# Recognition of profilin by a helical minibinder

The target was profilin from rosids.

Target sequence: MSWQSYVDEHLMCDIDGQGHHLAAAAIIGLDGSVWAQSPSFPQFKPNEIEDITKDFDEPGHLAPKGLHIAGTKYMVIQGEPGAVIRGKKGSGGITIKKTGEALIFGVYEEPVTPGQCNMVVERLGDYLVDQGL

Starting minibinder: PSEEERRLERRMALLQELLRILLAMKRRVEEAIARGDSERDREELAILRQAIHRVLREMAEVDRALQAQ

Computed backbone of the complex, before any changes:
Amino acid sequence: MSWQSYVDEHLMCDIDGQGHHLAAAAIIGLDGSVWAQSPSFPQFKPNEIEDITKDFDEPGHLAPKGLHIAGTKYMVIQGEPGAVIRGKKGSGGITIKKTGEALIFGVYEEPVTPGQCNMVVERLGDYLVDQGL
Amino acid sequence: PSEEERRLERRMALLQELLRILLAMKRRVEEAIARGDSERDREELAILRQAIHRVLREMAEVDRALQAQ
């Protein structure tokens, strides 16, 4: 299965059988290389991935400056130190799950809830971890 | 599919098989480290992780090339 298939079939899927989807999704290597992304996933600006990986290594680094994705600022909310970063912007947000080799991004907006986004992103991340990734 | 698409698909299949092998080797070294941590096993793990990183990067390149077809 290709990385694009993981994005298309497991991240951008119909979450609840009611036609609700993440707004955007991507799988990014820890070195910043794009493995796959949805068509609408925004392009990272310099240092955005480095700031994210630094927070996974040193939890708390990102919250004072905010989580920036393609220049869009999200307020950092309760995540799981070293494993999950979560951000909030208005009625939408983002979940970032770290595996041994990759970062999985899911962006949501209403009617998708934060919990639904977390579930979709984190279950793919847990699967990749189980595969040794 | 074009000849180029078939070439890229064959390359992807080879990379996927190589990744499977490398991940199995990595799992065995990690299990060995869990039973008795050694410098030699940690060095082998580092070599395997480097090889895995290269394969993952090549797979992403092939995937992008297939999307451009």

All structures and effects on binding were computed predictions, not measurements.

## Glu101 and the amino terminus of profilin

The first mutant, with lysine in place of both Leu19 and Arg49 of the binder, was predicted to bind worse than the starting design, which remained the baseline. Leu19, on helix 1, had made no lasting contact, while Arg49, on helix 2, had formed a salt bridge with profilin's Glu101. Lysine kept the charge but may have lacked arginine's reach. The mutant could not be placed reliably, and neither substitution could be singled out.

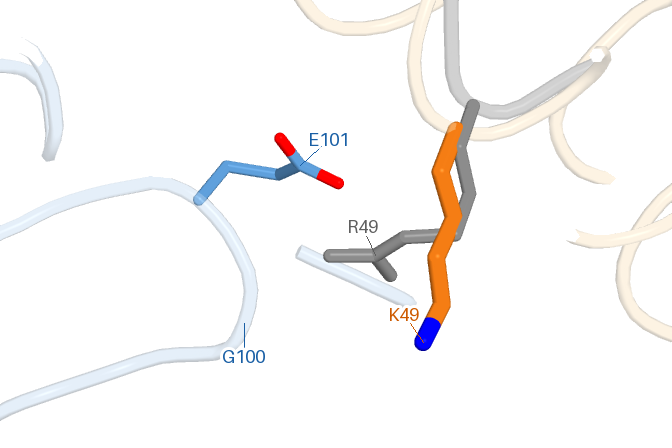
Lysine in place of Arg49 near target Gly100 and Glu101, with the old side chain gray, the new one orange and target residues blue. In every panel, a dashed line is a polar contact in that particular model; some don't hold up in repeat predictions, and the text doesn't count them.

Glutamine in place of His53 and glutamate in place of Asp63, both on helix 2, made predicted binding stronger. His53 had lacked a steady partner, whereas Gln53 hydrogen-bonded to profilin's Glu101 side chain and to its backbone at Leu30 and Glu101. Glu63 kept the aspartate's bonds to the target backbone at Trp3 and Gln4 and, being longer, also bonded to Ser2. Elsewhere, the binder's Lys26 gained a salt bridge with Glu101. Either substitution could have supplied the benefit, and both entered the baseline.

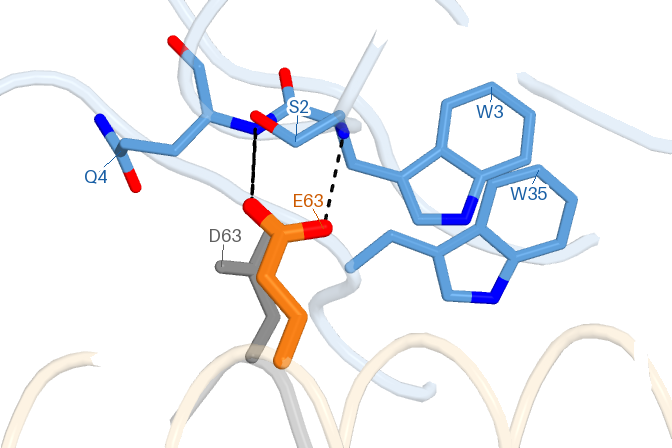
Glutamate in place of Asp63, with target Ser2, Trp3, Gln4 and Trp35.

## The target loops at Asp31 and Glu101

With glycine in place of Lys26 and asparagine in place of Gln53, predicted binding was much weaker. No dependable model of the complex emerged. Lys26 had reached from helix 1 to profilin's Glu101 and the backbone of Gly132, which glycine could not do, and asparagine may have been too short to span the target's loops as glutamine had.

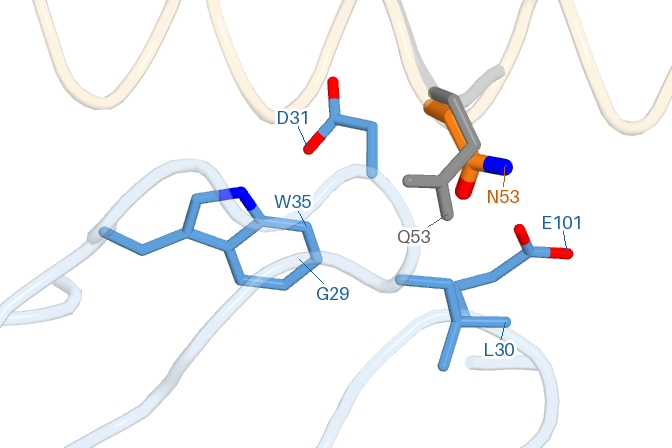
Asparagine in place of Gln53, laid onto the earlier pose, with target Leu30, Asp31 and Glu101.

Histidine in place of Arg57, on helix 2, was predicted to be harmful. The arginine had formed a salt bridge with profilin's Asp31 and rested against Ser33. Shorter and mostly uncharged, histidine probably could not sustain that pairing, although the mutant's position was too uncertain to confirm this.

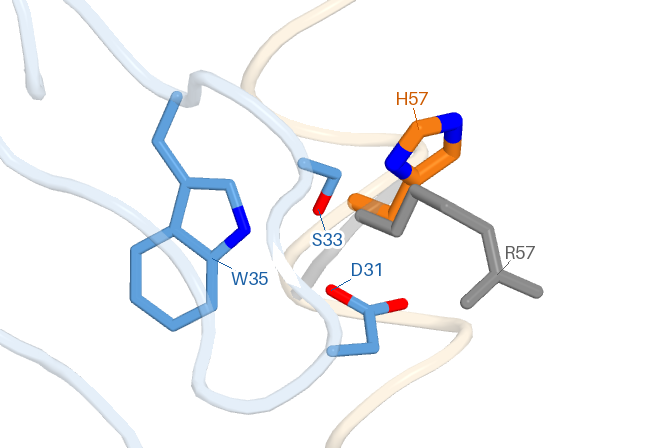
Histidine in place of Arg57, with target Asp31, Ser33 and Trp35.

## Along the binder's second helix

A mutant carrying phenylalanine in place of Leu56 and aspartate in place of Glu63 was predicted to bind far worse. Leu56 had sat among profilin's Trp3, Trp35, Glu101 and Leu133, where a rigid ring may have been too bulky. The return to aspartate also put the bond to the target's Ser2 at risk. Without a credible bound structure, both explanations remained inferences.

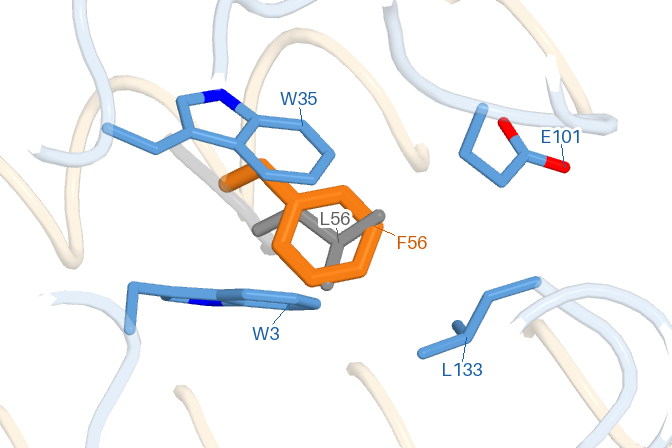
Phenylalanine in place of Leu56, with target Trp3, Trp35, Glu101 and Leu133.

Arginine in place of Ile52 was, on its own, predicted to be very harmful. Ile52 had lain against profilin's Glu101, so a positive charge might have seemed suitable, yet the mutant found no well-defined placement. The binder's Lys26 and Arg49 already paired with that glutamate, and another long cation may have crowded or repelled them.

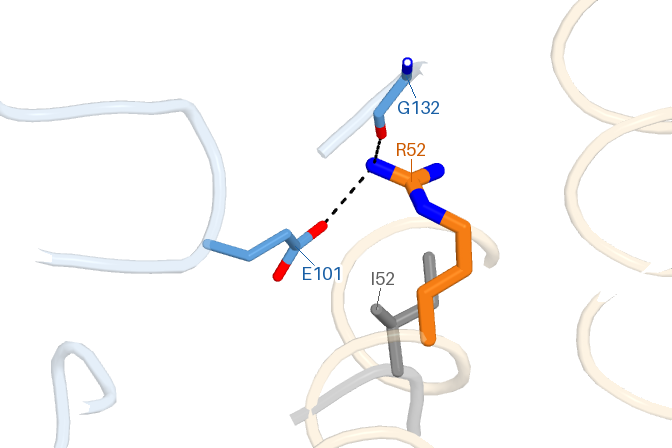
Arginine in place of Ile52, with target Glu101 and Gly132.

Predicted binding was far weaker with methionine in place of Gln53 and valine in place of Glu63. The modelled complex was unreliable, but neither nonpolar side chain could have reproduced the earlier hydrogen bonds, from position 53 to profilin's Leu30 and Glu101 or from position 63 to its amino terminus.

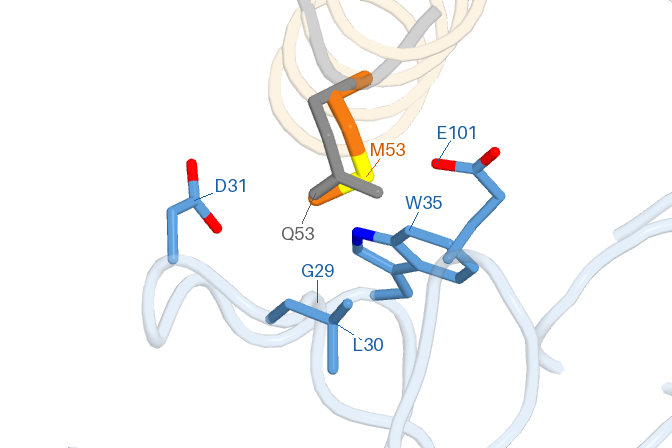
Methionine in place of Gln53, with target Leu30, Asp31, Trp35 and Glu101.

Glutamate in place of Lys26, together with glutamine in place of Glu63, was predicted to be strongly harmful. The charge reversal presumably turned attraction to profilin's Glu101 into repulsion. Glutamine preserved length at position 63 but removed a charge well suited to the backbone NH groups at the start of the target's first helix. The binding geometry was unresolved, as was each substitution's share of the loss.

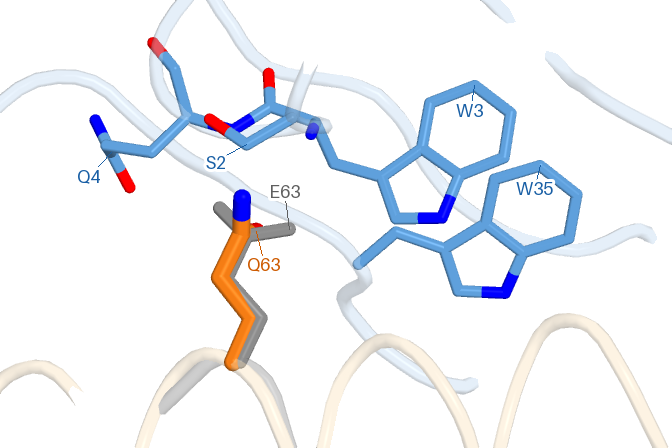
Glutamine in place of Glu63, laid onto the earlier pose, with target Ser2, Trp3 and Gln4.

Phenylalanine in place of Leu56 recurred, now with isoleucine in place of Glu63, and the mutant was predicted to bind much worse. Again no trustworthy complex resulted. Isoleucine's side chain offered no hydrogen bond to profilin's amino terminus, and the ring may have crowded the target's tryptophans, though phenylalanine was never examined alone.

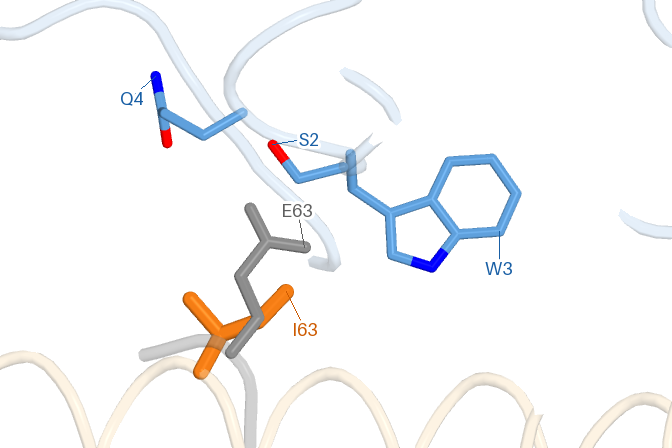
Isoleucine in place of Glu63, laid onto the earlier pose, with target Ser2, Trp3 and Gln4.

## Profilin's Trp3 and Trp35

Glycine in place of Leu56 made predicted binding much stronger. The leucine's hydrophobic contacts disappeared, and the backbone of Gly56 instead hydrogen-bonded to profilin's Trp3. On the binder's helix 1, Leu19 now lay against Trp3 and Gln16 bonded to the backbone of the target's Met1, although Glu63 lost its bond to the Trp3 backbone. Glycine usually destabilizes a helix, but removing the side chain apparently gave the tryptophan room to settle against both helices. This mutant became the baseline.

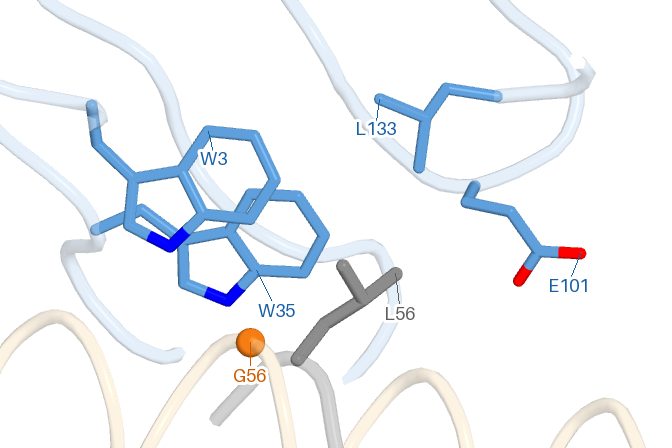
Glycine in place of Leu56, with target Trp3, Trp35, Glu101 and Leu133.

The combination of threonine in place of Leu19 and proline in place of Glu63 was predicted to be very harmful. Thr19 lost the leucine's contact with profilin's Trp3. Where Glu63 had hydrogen-bonded to the target's Ser2 and Gln4, proline only grazed Gln4, and it may also have distorted helix 2. The bond from binder Gln16 to target Met1 vanished as well.

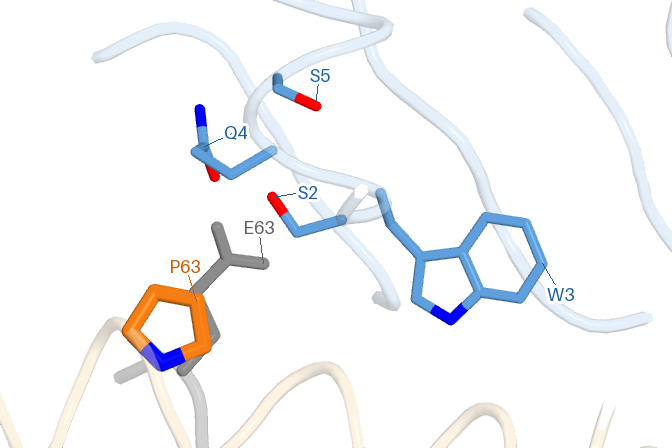
Proline in place of Glu63, with target Ser2, Trp3, Gln4 and Ser5.

With tyrosine in place of Leu19 and valine in place of Gly56, the binder was predicted to bind far worse. Both positions had touched profilin's Trp3, and enlarging them plausibly took away the room its ring needed. No convincing bound arrangement was available to check this.

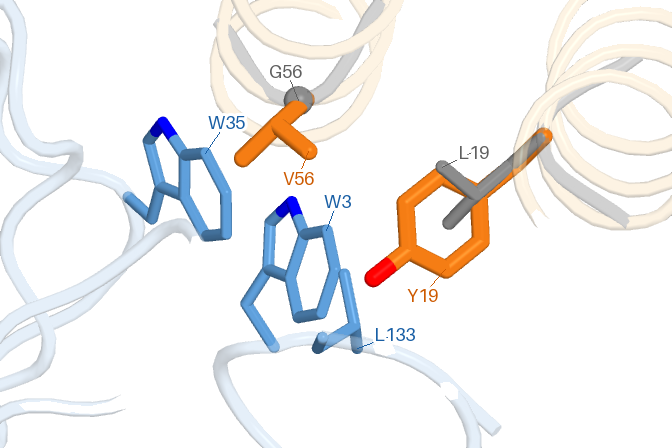
Tyrosine in place of Leu19 and valine in place of Gly56, laid onto the earlier pose, with target Trp3, Trp35 and Leu133.

Glycine in place of Ala60, a helical turn beyond Gly56, was predicted to be harmless. Alanine had rested on profilin's Trp35, whereas glycine only brushed Trp3 and Trp35. The methyl group thus seemed dispensable, but its removal brought no gain and Ala60 was retained.

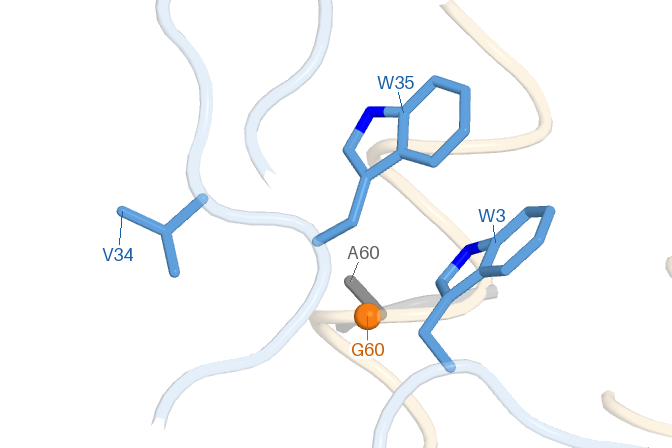
Glycine in place of Ala60, with target Trp3, Val34 and Trp35.

## The tryptophans and their polar surroundings

Proline in place of Glu39 and histidine in place of Arg49 left predicted binding about the same. Position 39, early in helix 2, had no steady target contact before or after. Arg49 had formed a salt bridge with profilin's Glu101 and bonded to the Gly100 backbone. His49 instead hydrogen-bonded to Glu101 and leaned on the target's Leu30, which perhaps compensated. Neither substitution was carried forward.

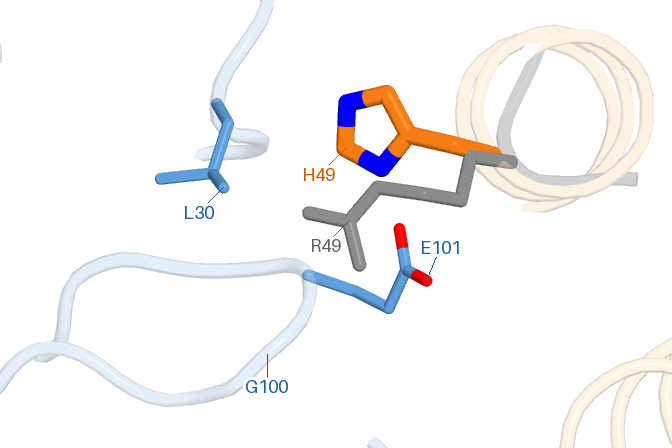
Histidine in place of Arg49, with target Leu30, Gly100 and Glu101.

Much weaker binding was predicted for proline in place of Gly56 combined with tyrosine in place of Arg57. Pro56 kept the backbone bond to profilin's Trp3 and touched both tryptophans, but may have strained the middle of the helix. Tyr57 still lay against the target's Ser33 but lost the salt bridge to Asp31, a likely cost given the earlier result with histidine at position 57.

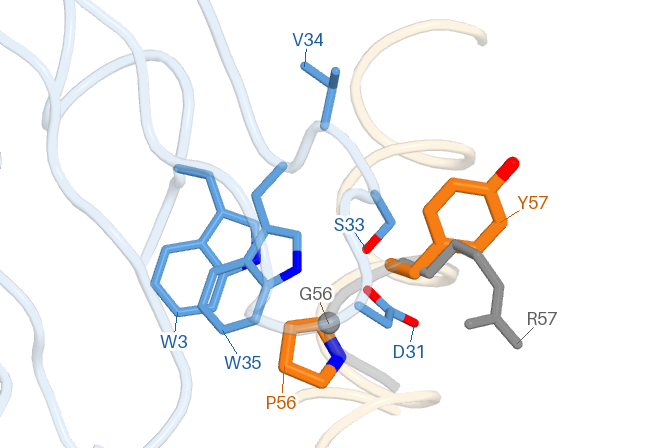
Tyrosine in place of Arg57 and proline in place of Gly56, with target Trp3, Asp31, Ser33 and Trp35.

Tryptophan in place of Gly56, with no other change, was predicted to be severely harmful. Glycine had let profilin's Trp3 reach the binder's backbone, and a second indole probably competed for that space. The mutant had no clear position on the target.

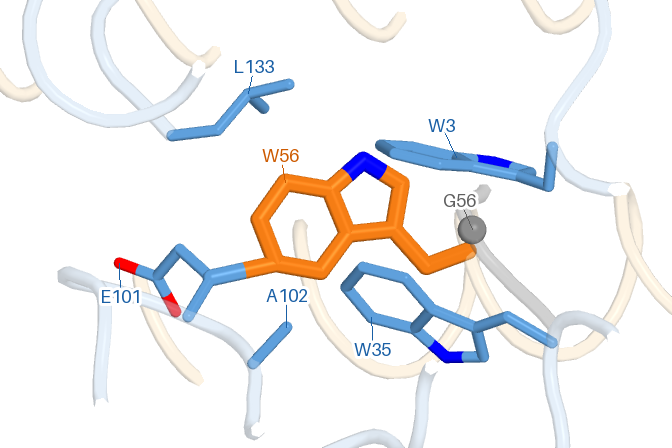
Tryptophan in place of Gly56, with target Trp3, Trp35, Glu101 and Leu133.

A mutant with histidine in place of Arg49 and alanine in place of Gly56 was predicted to bind about as well as the baseline, which was kept. His49 again exchanged the salt bridge with profilin's Glu101 for a hydrogen bond. Ala56 preserved the backbone bond to the target's Trp3 and nestled against Trp3 and Trp35, suggesting that a methyl group still fitted.

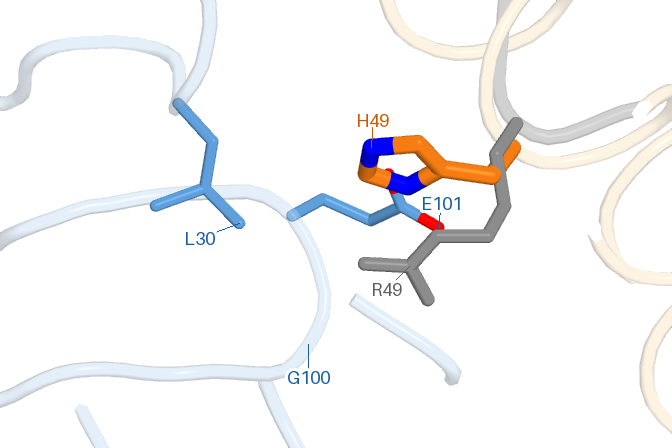
Histidine in place of Arg49, beside target Leu30, Gly100 and Glu101.

Alanine in place of both Gly56 and Gln67 was predicted to be harmless. Ala56 again met profilin's tryptophans without losing the backbone bond. Gln67, near the end of helix 2, had only skimmed the target's Gln4, so shortening it probably cost little. The baseline stayed unchanged.

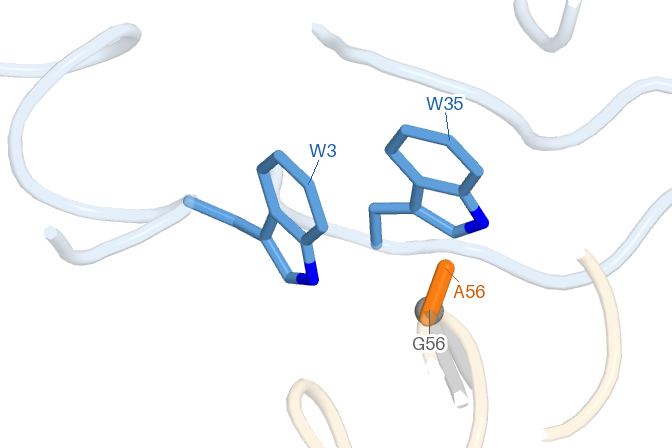
Alanine in place of Gly56, with target Trp3 and Trp35.

## The whole interface

The best design carried glutamine in place of His53, glycine in place of Leu56 and glutamate in place of Asp63, and was predicted to bind far better than the start.

Final minibinder: PSEEERRLERRMALLQELLRILLAMKRRVEEAIARGDSERDREELAILRQAIQRVGREMAEVERALQAQ

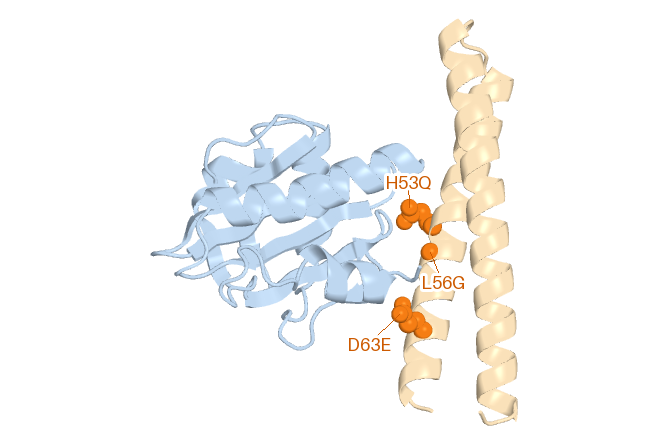
The final complex, with profilin pale blue, the binder pale orange and side chains that differ from the start as orange spheres.

The predictions favored a binder that left room for profilin's Trp3: glycine or alanine at position 56, with Leu19 and Met59 providing hydrophobic contact around the ring. They also favored precise polar partners, namely glutamine at 53 between the target's Leu30 and Glu101, glutamate at 63 at its amino terminus, arginine at 57 for Asp31, and lysine at 26 for Glu101 and Gly132. Of those polar positions, only 57 was tested alone.

Binder position 49 accepted arginine or histidine, and positions 39, 60 and 67 tolerated the substitutions tried. The predictions most directly disfavored bulk at 56, arginine at 52 and histidine at 57. On the evidence of paired substitutions, they also argued against nonpolar residues at 53 and 63, loss of the positive charge at 26, and proline in the contacting stretch of helix 2.